Interviewer: The target is a ParB/Sulfiredoxin domain-containing protein from Alphaproteobacteria: MAIRLATLPVREVMELTGVRSYPRWAGGVTVDDGLIERHLANDDLIAPEEGRDPNAPVPAAEHAGRIAWLIRNVHPNRCSVTIRDGHIQDGNHRFAAALYRGDDLVSCCIME

The starting design is a 76-residue minibinder: MTFLELIQKIFDAVKKEKPNASLEEQFDYGMGVNKGYQMVIDSPDEKSAFEKIENNPKLRKFVDLLKELVKDIKNQ

In silico complex, binder last:
Amino acid sequence: MAIRLATLPVREVMELTGVRSYPRWAGGVTVDDGLIERHLANDDLIAPEEGRDPNAPVPAAEHAGRIAWLIRNVHPNRCSVTIRDGHIQDGNHRFAAALYRGDDLVSCCIME
Amino acid sequence: MTFLELIQKIFDAVKKEKPNASLEEQFDYGMGVNKGYQMVIDSPDEKSAFEKIENNPKLRKFVDLLKELVKDIKNQ
């Protein structure tokens, strides 16, 4: 078992994690470009909350609001993912923000 | 400072603090420390950020390490 710190192409992260478009959350919920765009256009942003259960099922609109907040408020060099056991352990919304922006690279902390 | 440089500093500090912890325990601890650090740098008021961390039962154990990290990074 080892920890790897690397800046990786987004495509490589998609291969490592099996994410082919936007991440899927509890209940098979996902988002698309249009939903994120609407949240950005309407300033329907949902800031991070301490104590939030990351595994609680929420509707797609809440995921899109969280992603939109990250797009507006967090510089890409701080949008990072933690990868363990072939999936994103933390940072699904950050990865979605990187996908929406069209970023080439993402900072990764990988337990492997 | 890049994200990767920060995370390396965090893991170095965690290894010093918990040299006998497993790699998995050090990883989980380091991710908690990073969460606290991000709260500090995202806040316009460092004192207020540490008050929030101290009042969070999941994060308050990191307060002393975070104060040391913030101080060390400011002195670079």

Where do they meet?

Designer: The binder's first two helices lie against target strands bearing Ile3, Leu5, Cys109 and Met111, with the target's Arg78 and Arg84 offering positive charges. All structures and outcomes here are computed, not measured.

Interviewer: The first round changes serine 48 to lysine and isoleucine 53 to valine in helix 3, and lysine 58 to aspartate in a loop. None has a steady target contact. Predict the effect on complex formation.

Designer: It is predicted to be unaffected. The replacements also stay off the target, so the starting design remains the incumbent, our best so far.

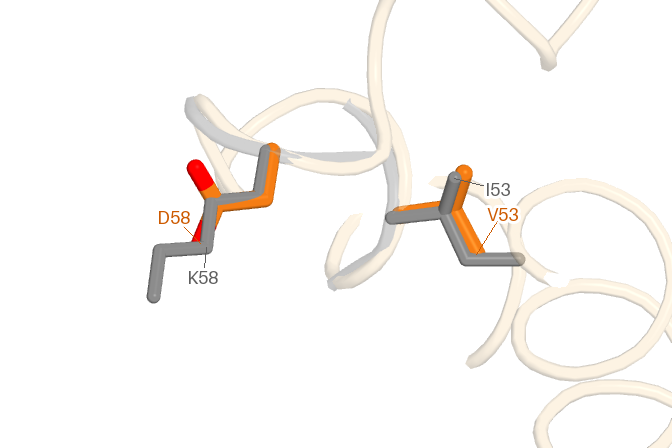
Isoleucine 53 to valine and lysine 58 to aspartate, with old side chains gray and new ones orange; target residues, elsewhere blue, are too distant to appear. Each close-up shows one of several predicted models, with close polar atoms joined by dashes; the text counts only contacts that most of the models share.

Interviewer: Glu24 in helix 2 forms a salt bridge with target Arg84. Say whether changing glutamate 24 to arginine raises binding.

Designer: It doesn't; predicted binding falls. No reliable pose emerges. Repulsion from Arg84 may contribute, at least in this design.

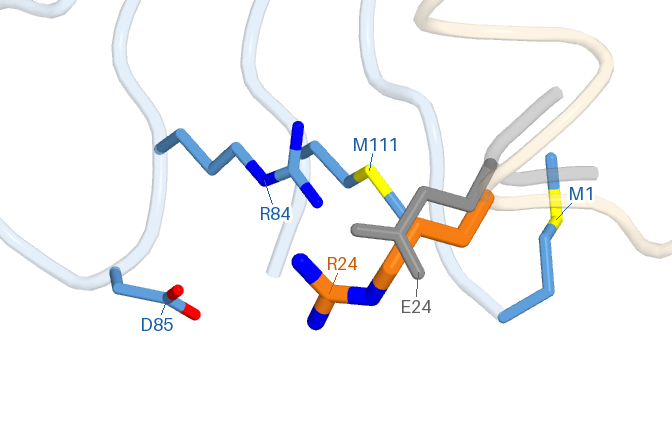
Glutamate 24 to arginine, with target Met1, Arg84, Asp85 and Met111.

Interviewer: Also in helix 2, take glutamate 25 to glutamine and aspartate 42 to glutamate. Glu25 has no lasting contact, while Asp42 pairs with target Arg78. A stronger or weaker candidate?

Designer: Weaker, the prediction suggests. The binder's placement is uncertain, and neither swap can be blamed alone.

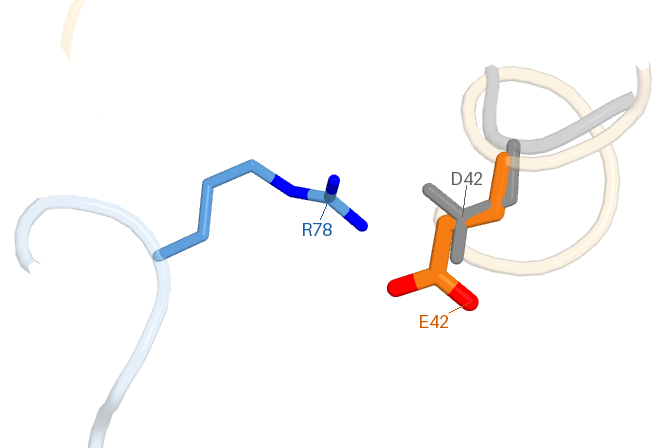
Aspartate 42 to glutamate, overlaid on the earlier pose beside target Arg78.

Interviewer: In helix 1, change phenylalanine 3 to methionine, leucine 6 to glutamate and glutamate 17 to lysine. Only Phe3 touches the target, at Ser80 and Ser107. Does this bind better?

Designer: Yes, it is predicted to, and it becomes the incumbent. Met3 lies against target Arg78, Cys79 and Ser80. Glu6 takes over the Arg78 salt bridge from binder Asp42, while Lys17 stays free. A flexible chain and a nearby acid may suit that loop, though their contributions can't be separated.

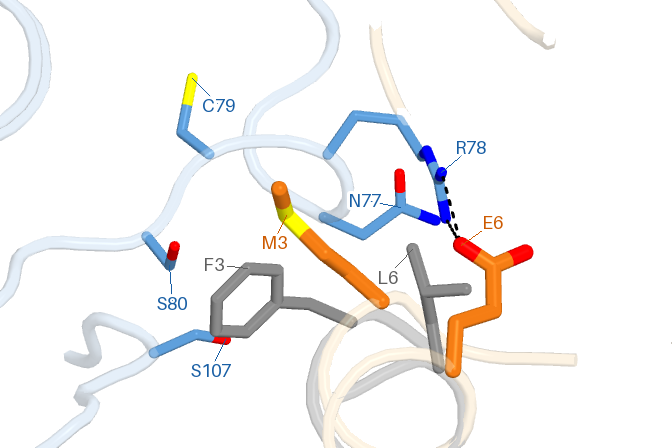
Phenylalanine 3 to methionine and leucine 6 to glutamate, with target Arg78, Cys79 and Ser80.

Interviewer: Now pair phenylalanine 11 to methionine with glutamate 24 to arginine. Phe11, in helix 1, covers target Ile3 and Leu5; Glu24 meets target Arg84 and Met111. Does binding drop?

Designer: No, computed binding holds steady, and the incumbent stays. Met11 only grazes Ile3. Arg24 sits near the like-charged Arg84 but bridges to target Asp85, and binder Asp42 regains target Arg78. Those gains may offset the costs.

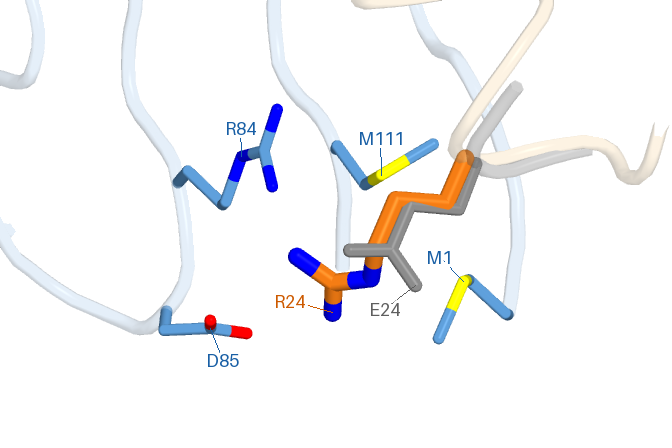
Glutamate 24 to arginine, near target Arg84, Asp85 and Met111.

Interviewer: The incumbent's Asp42 has no steady partner. What happens with aspartate 42 to glutamate alone?

Designer: Predicted binding improves greatly, making this the incumbent. Glu42 forms a salt bridge with target Arg94 and rests against Trp69, Leu70 and Val74. Its extra methylene probably supplies the reach. The earlier loss with this swap involved a companion edit and a different helix 1, so context seems to matter.

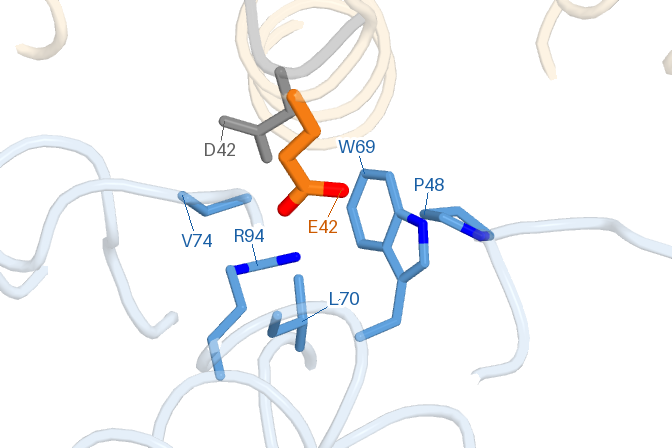
Aspartate 42 to glutamate, with target Trp69, Leu70, Val74 and Arg94.

Interviewer: Met3 now touches target Arg78, Ser80 and Ser107. Predict how methionine 3 to leucine affects complex formation.

Designer: It is predicted to be disfavoured. Leu3 trades Ser107 for target Cys79, and binder Phe11 and Met31 lose contacts. A branched chain may fit less well here and shift the binder.

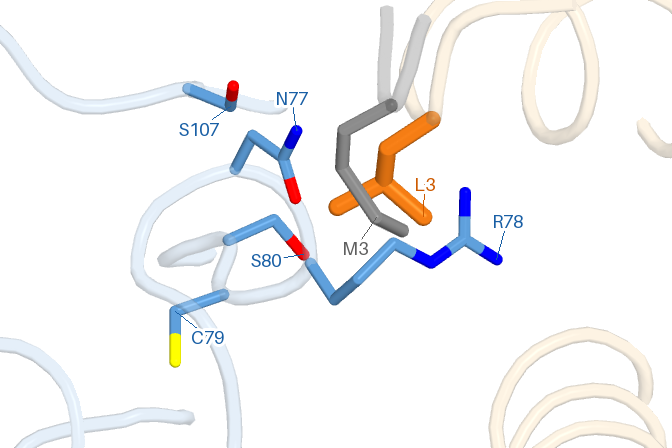
Methionine 3 to leucine, with target Arg78, Cys79, Ser80 and Ser107.

Interviewer: This round combines glutamate 6 to arginine, glutamate 24 to serine and methionine 31 to leucine. Glu6 pairs with target Arg78, Glu24 skims the Arg84 area, and Met31 in helix 2 contacts target Thr82, Gln89 and Asp90. Say whether binding rises.

Designer: It doesn't; modelled binding falls. Arg6 hydrogen-bonds to the backbone of target Asn77 but sits beside Arg78. Ser24 hydrogen-bonds to Arg84, and Leu31 misses Asp90. Turning attraction into repulsion at position 6 is a plausible cause, though it isn't isolated.

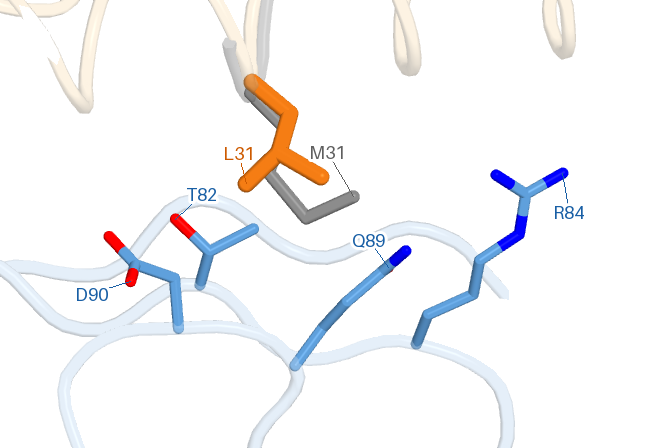
Methionine 31 to leucine, with target Thr82, Gln89 and Asp90.

Interviewer: Glu24 only brushes target Met1, Arg84 and Met111. Would glutamate 24 to methionine make a stronger or weaker candidate?

Designer: Far weaker, by prediction. Met24 leans on Arg84, and binder Phe11 loses target Leu5. The acid may help even without a steady salt bridge, but the contacts don't explain so large a loss.

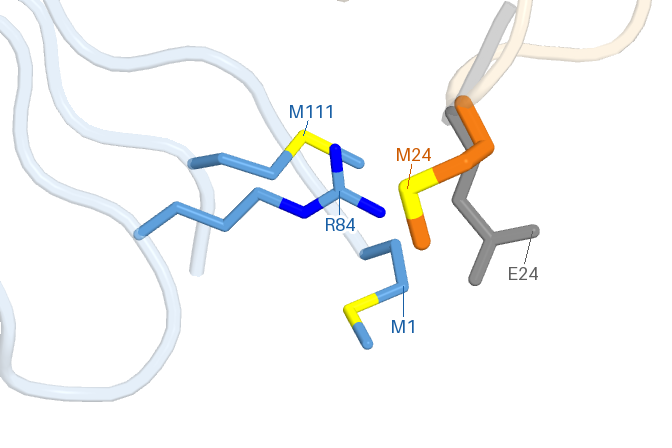
Glutamate 24 to methionine, with target Met1, Arg84 and Met111.

Interviewer: Return to Met3, against target Arg78, Ser80 and Ser107. Is binding better with methionine 3 to valine?

Designer: No, it is expected to be worse. Val3 keeps Arg78 and Ser80 but, like leucine, loses Ser107. Methionine's long, unbranched chain seems to span this surface better.

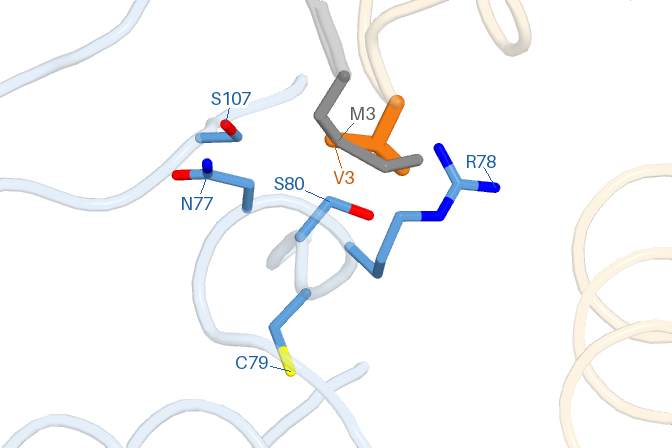
Methionine 3 to valine, with target Arg78, Ser80 and Ser107.

Interviewer: Judge methionine 3 to leucine at that same spot, together with leucine 4 to glutamate. Leu4 rests on target Leu5 and Ala6. Does binding drop?

Designer: Yes, predicted binding drops sharply. Leu3 lies along target Asn77 through Ser80. Glu4 keeps the old contacts and hydrogen-bonds to target Thr7, but helix 2 loses contacts with target Ser80 and Asp90. Both swaps may contribute.

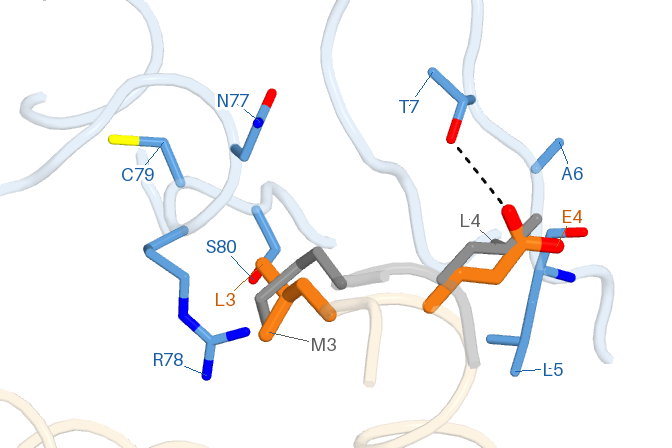
Methionine 3 to leucine and leucine 4 to glutamate, with target Leu5, Ala6, Thr7 and Arg78.

Interviewer: What happens with leucine 4 to glutamate alone, over target Leu5 and Ala6?

Designer: Binding is predicted to deteriorate. Glu4 hydrogen-bonds to target Thr7, but both it and binder Phe11 lose Leu5. Those bonds probably don't repay putting a charge on a nonpolar patch.

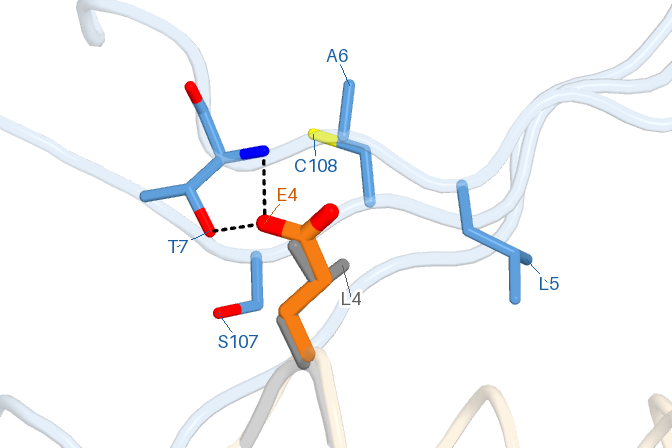
Leucine 4 to glutamate, with target Leu5, Ala6 and Thr7.

Interviewer: Take methionine 3 to tryptophan, beside target Arg78, Ser80 and Ser107, plus aspartate 28 to arginine. Asp28, in helix 2, bridges to target Arg84. Predict the effect on complex formation.

Designer: It is predicted to be strongly disfavoured, with no dependable pose. Tryptophan could crowd the loop and arginine could repel Arg84, but neither is tried alone.

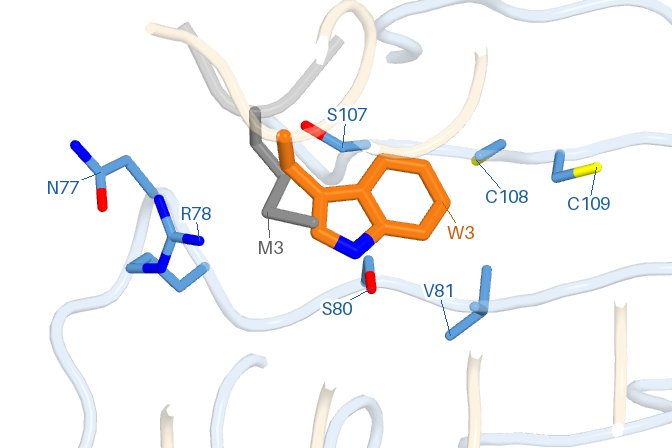
Methionine 3 to tryptophan, with target Arg78, Ser80, Ser107 and Cys109.

Interviewer: Next come methionine 31 to alanine and serine 43 to threonine. Met31 touches target Thr82, Gln89 and Asp90; Ser43, in a loop, has no stable contact. Say whether binding rises.

Designer: It does, by a large predicted margin, giving a new incumbent. Ala31 just grazes Thr82 and Gln89, and Thr43 stays free. Elsewhere, Glu24 regains its bridge to target Arg84, Tyr37 hydrogen-bonds to target Arg78, and Glu42 reaches target Pro48. Less bulk may let helix 2 settle better, though Thr43 could share the credit.

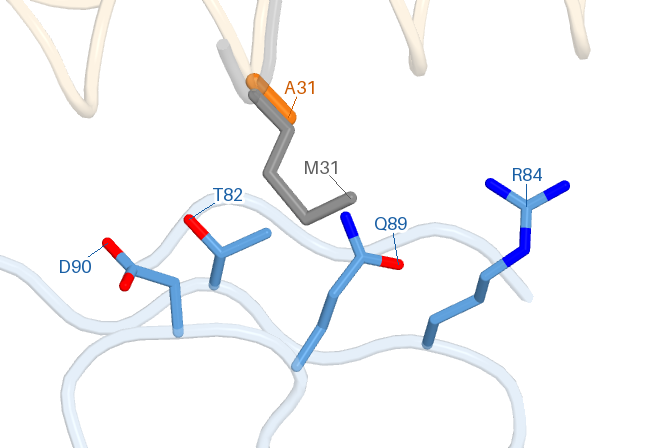
Methionine 31 to alanine, with target Thr82, Arg84, Gln89 and Asp90.

Interviewer: Binder Ser48 still has no steady contact. Would serine 48 to lysine alone be stronger or weaker?

Designer: Neither; it is predicted to be equivalent and isn't kept. Lys48 finds no partner either, which probably explains it.

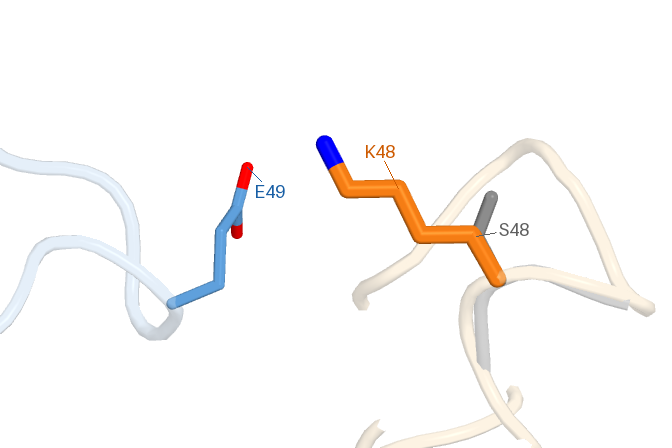
Serine 48 to lysine, with target Glu49.

Interviewer: Consider proline 44 to glycine and lysine 52 to methionine. Pro44 sits in a loop off the interface, while Lys52 in helix 3 lies against target Glu50. Is binding better?

Designer: No, it is computed to be about the same, so the incumbent stands. Met52 touches target Glu49 instead, Gly44 has no partner, and binder Glu42 loses target Pro48. These shifts seem to cost little overall.

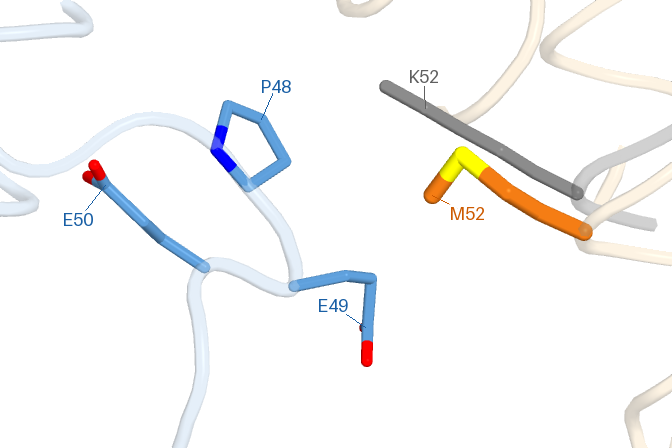
Lysine 52 to methionine, with target Pro48, Glu49 and Glu50.

Interviewer: Judge lysine 52 to methionine alone, from that same contact with target Glu50. Does binding drop?

Designer: Yes, predicted binding drops steeply, and no trustworthy pose remains. Lysine may suit this acidic loop, with Gly44's flexibility perhaps compensating for its loss in the previous round, but the contacts can't establish that.

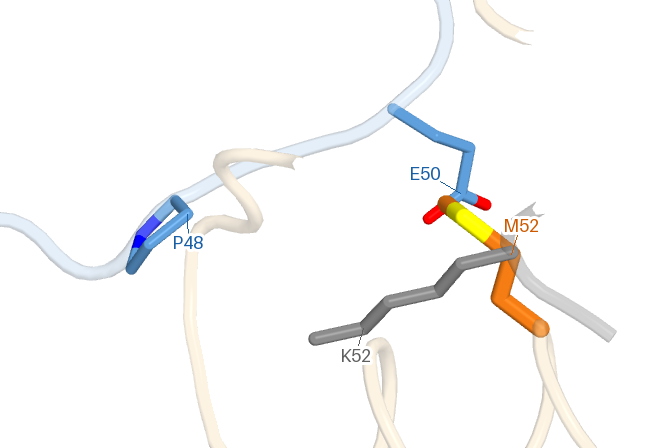
Lysine 52 to methionine, overlaid on the earlier pose beside target Pro48 and Glu50.

Interviewer: Which design is best overall?

Designer: The incumbent from round fourteen, predicted to bind far better than the start. It carries Met3, Glu6, Lys17, Ala31, Glu42 and Thr43: MTMLEEIQKIFDAVKKKKPNASLEEQFDYGAGVNKGYQMVIETPDEKSAFEKIENNPKLRKFVDLLKELVKDIKNQ

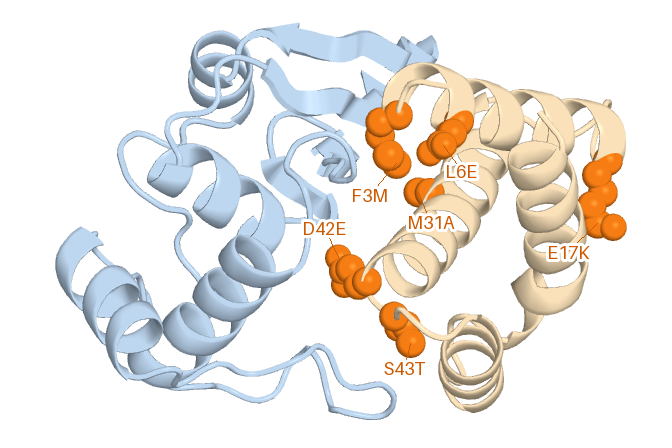
The final complex, with the target pale blue, the binder pale orange and side chains changed from the start as orange spheres.

Interviewer: So what does this target want from a binder?

Designer: The predictions favour a nonpolar core, with binder Leu4, Ile7, Phe11 and Phe27 covering the target strands around Ile3, Leu5 and Cys109. Around it, they favour acids facing the target's arginines: Glu6 for Arg78, Glu24 and Asp28 for Arg84, and the longer Glu42 for Arg94. They also favour flexible methionine at binder position 3, lysine at 52 beside target Glu50, and alanine at 31, at least alongside Thr43.

They argue against branched residues at 3, an acid at 4, and methionine at 24 or, on its own, at 52. Arginines facing the target's arginines look risky, although a neighbouring acid may soften the cost.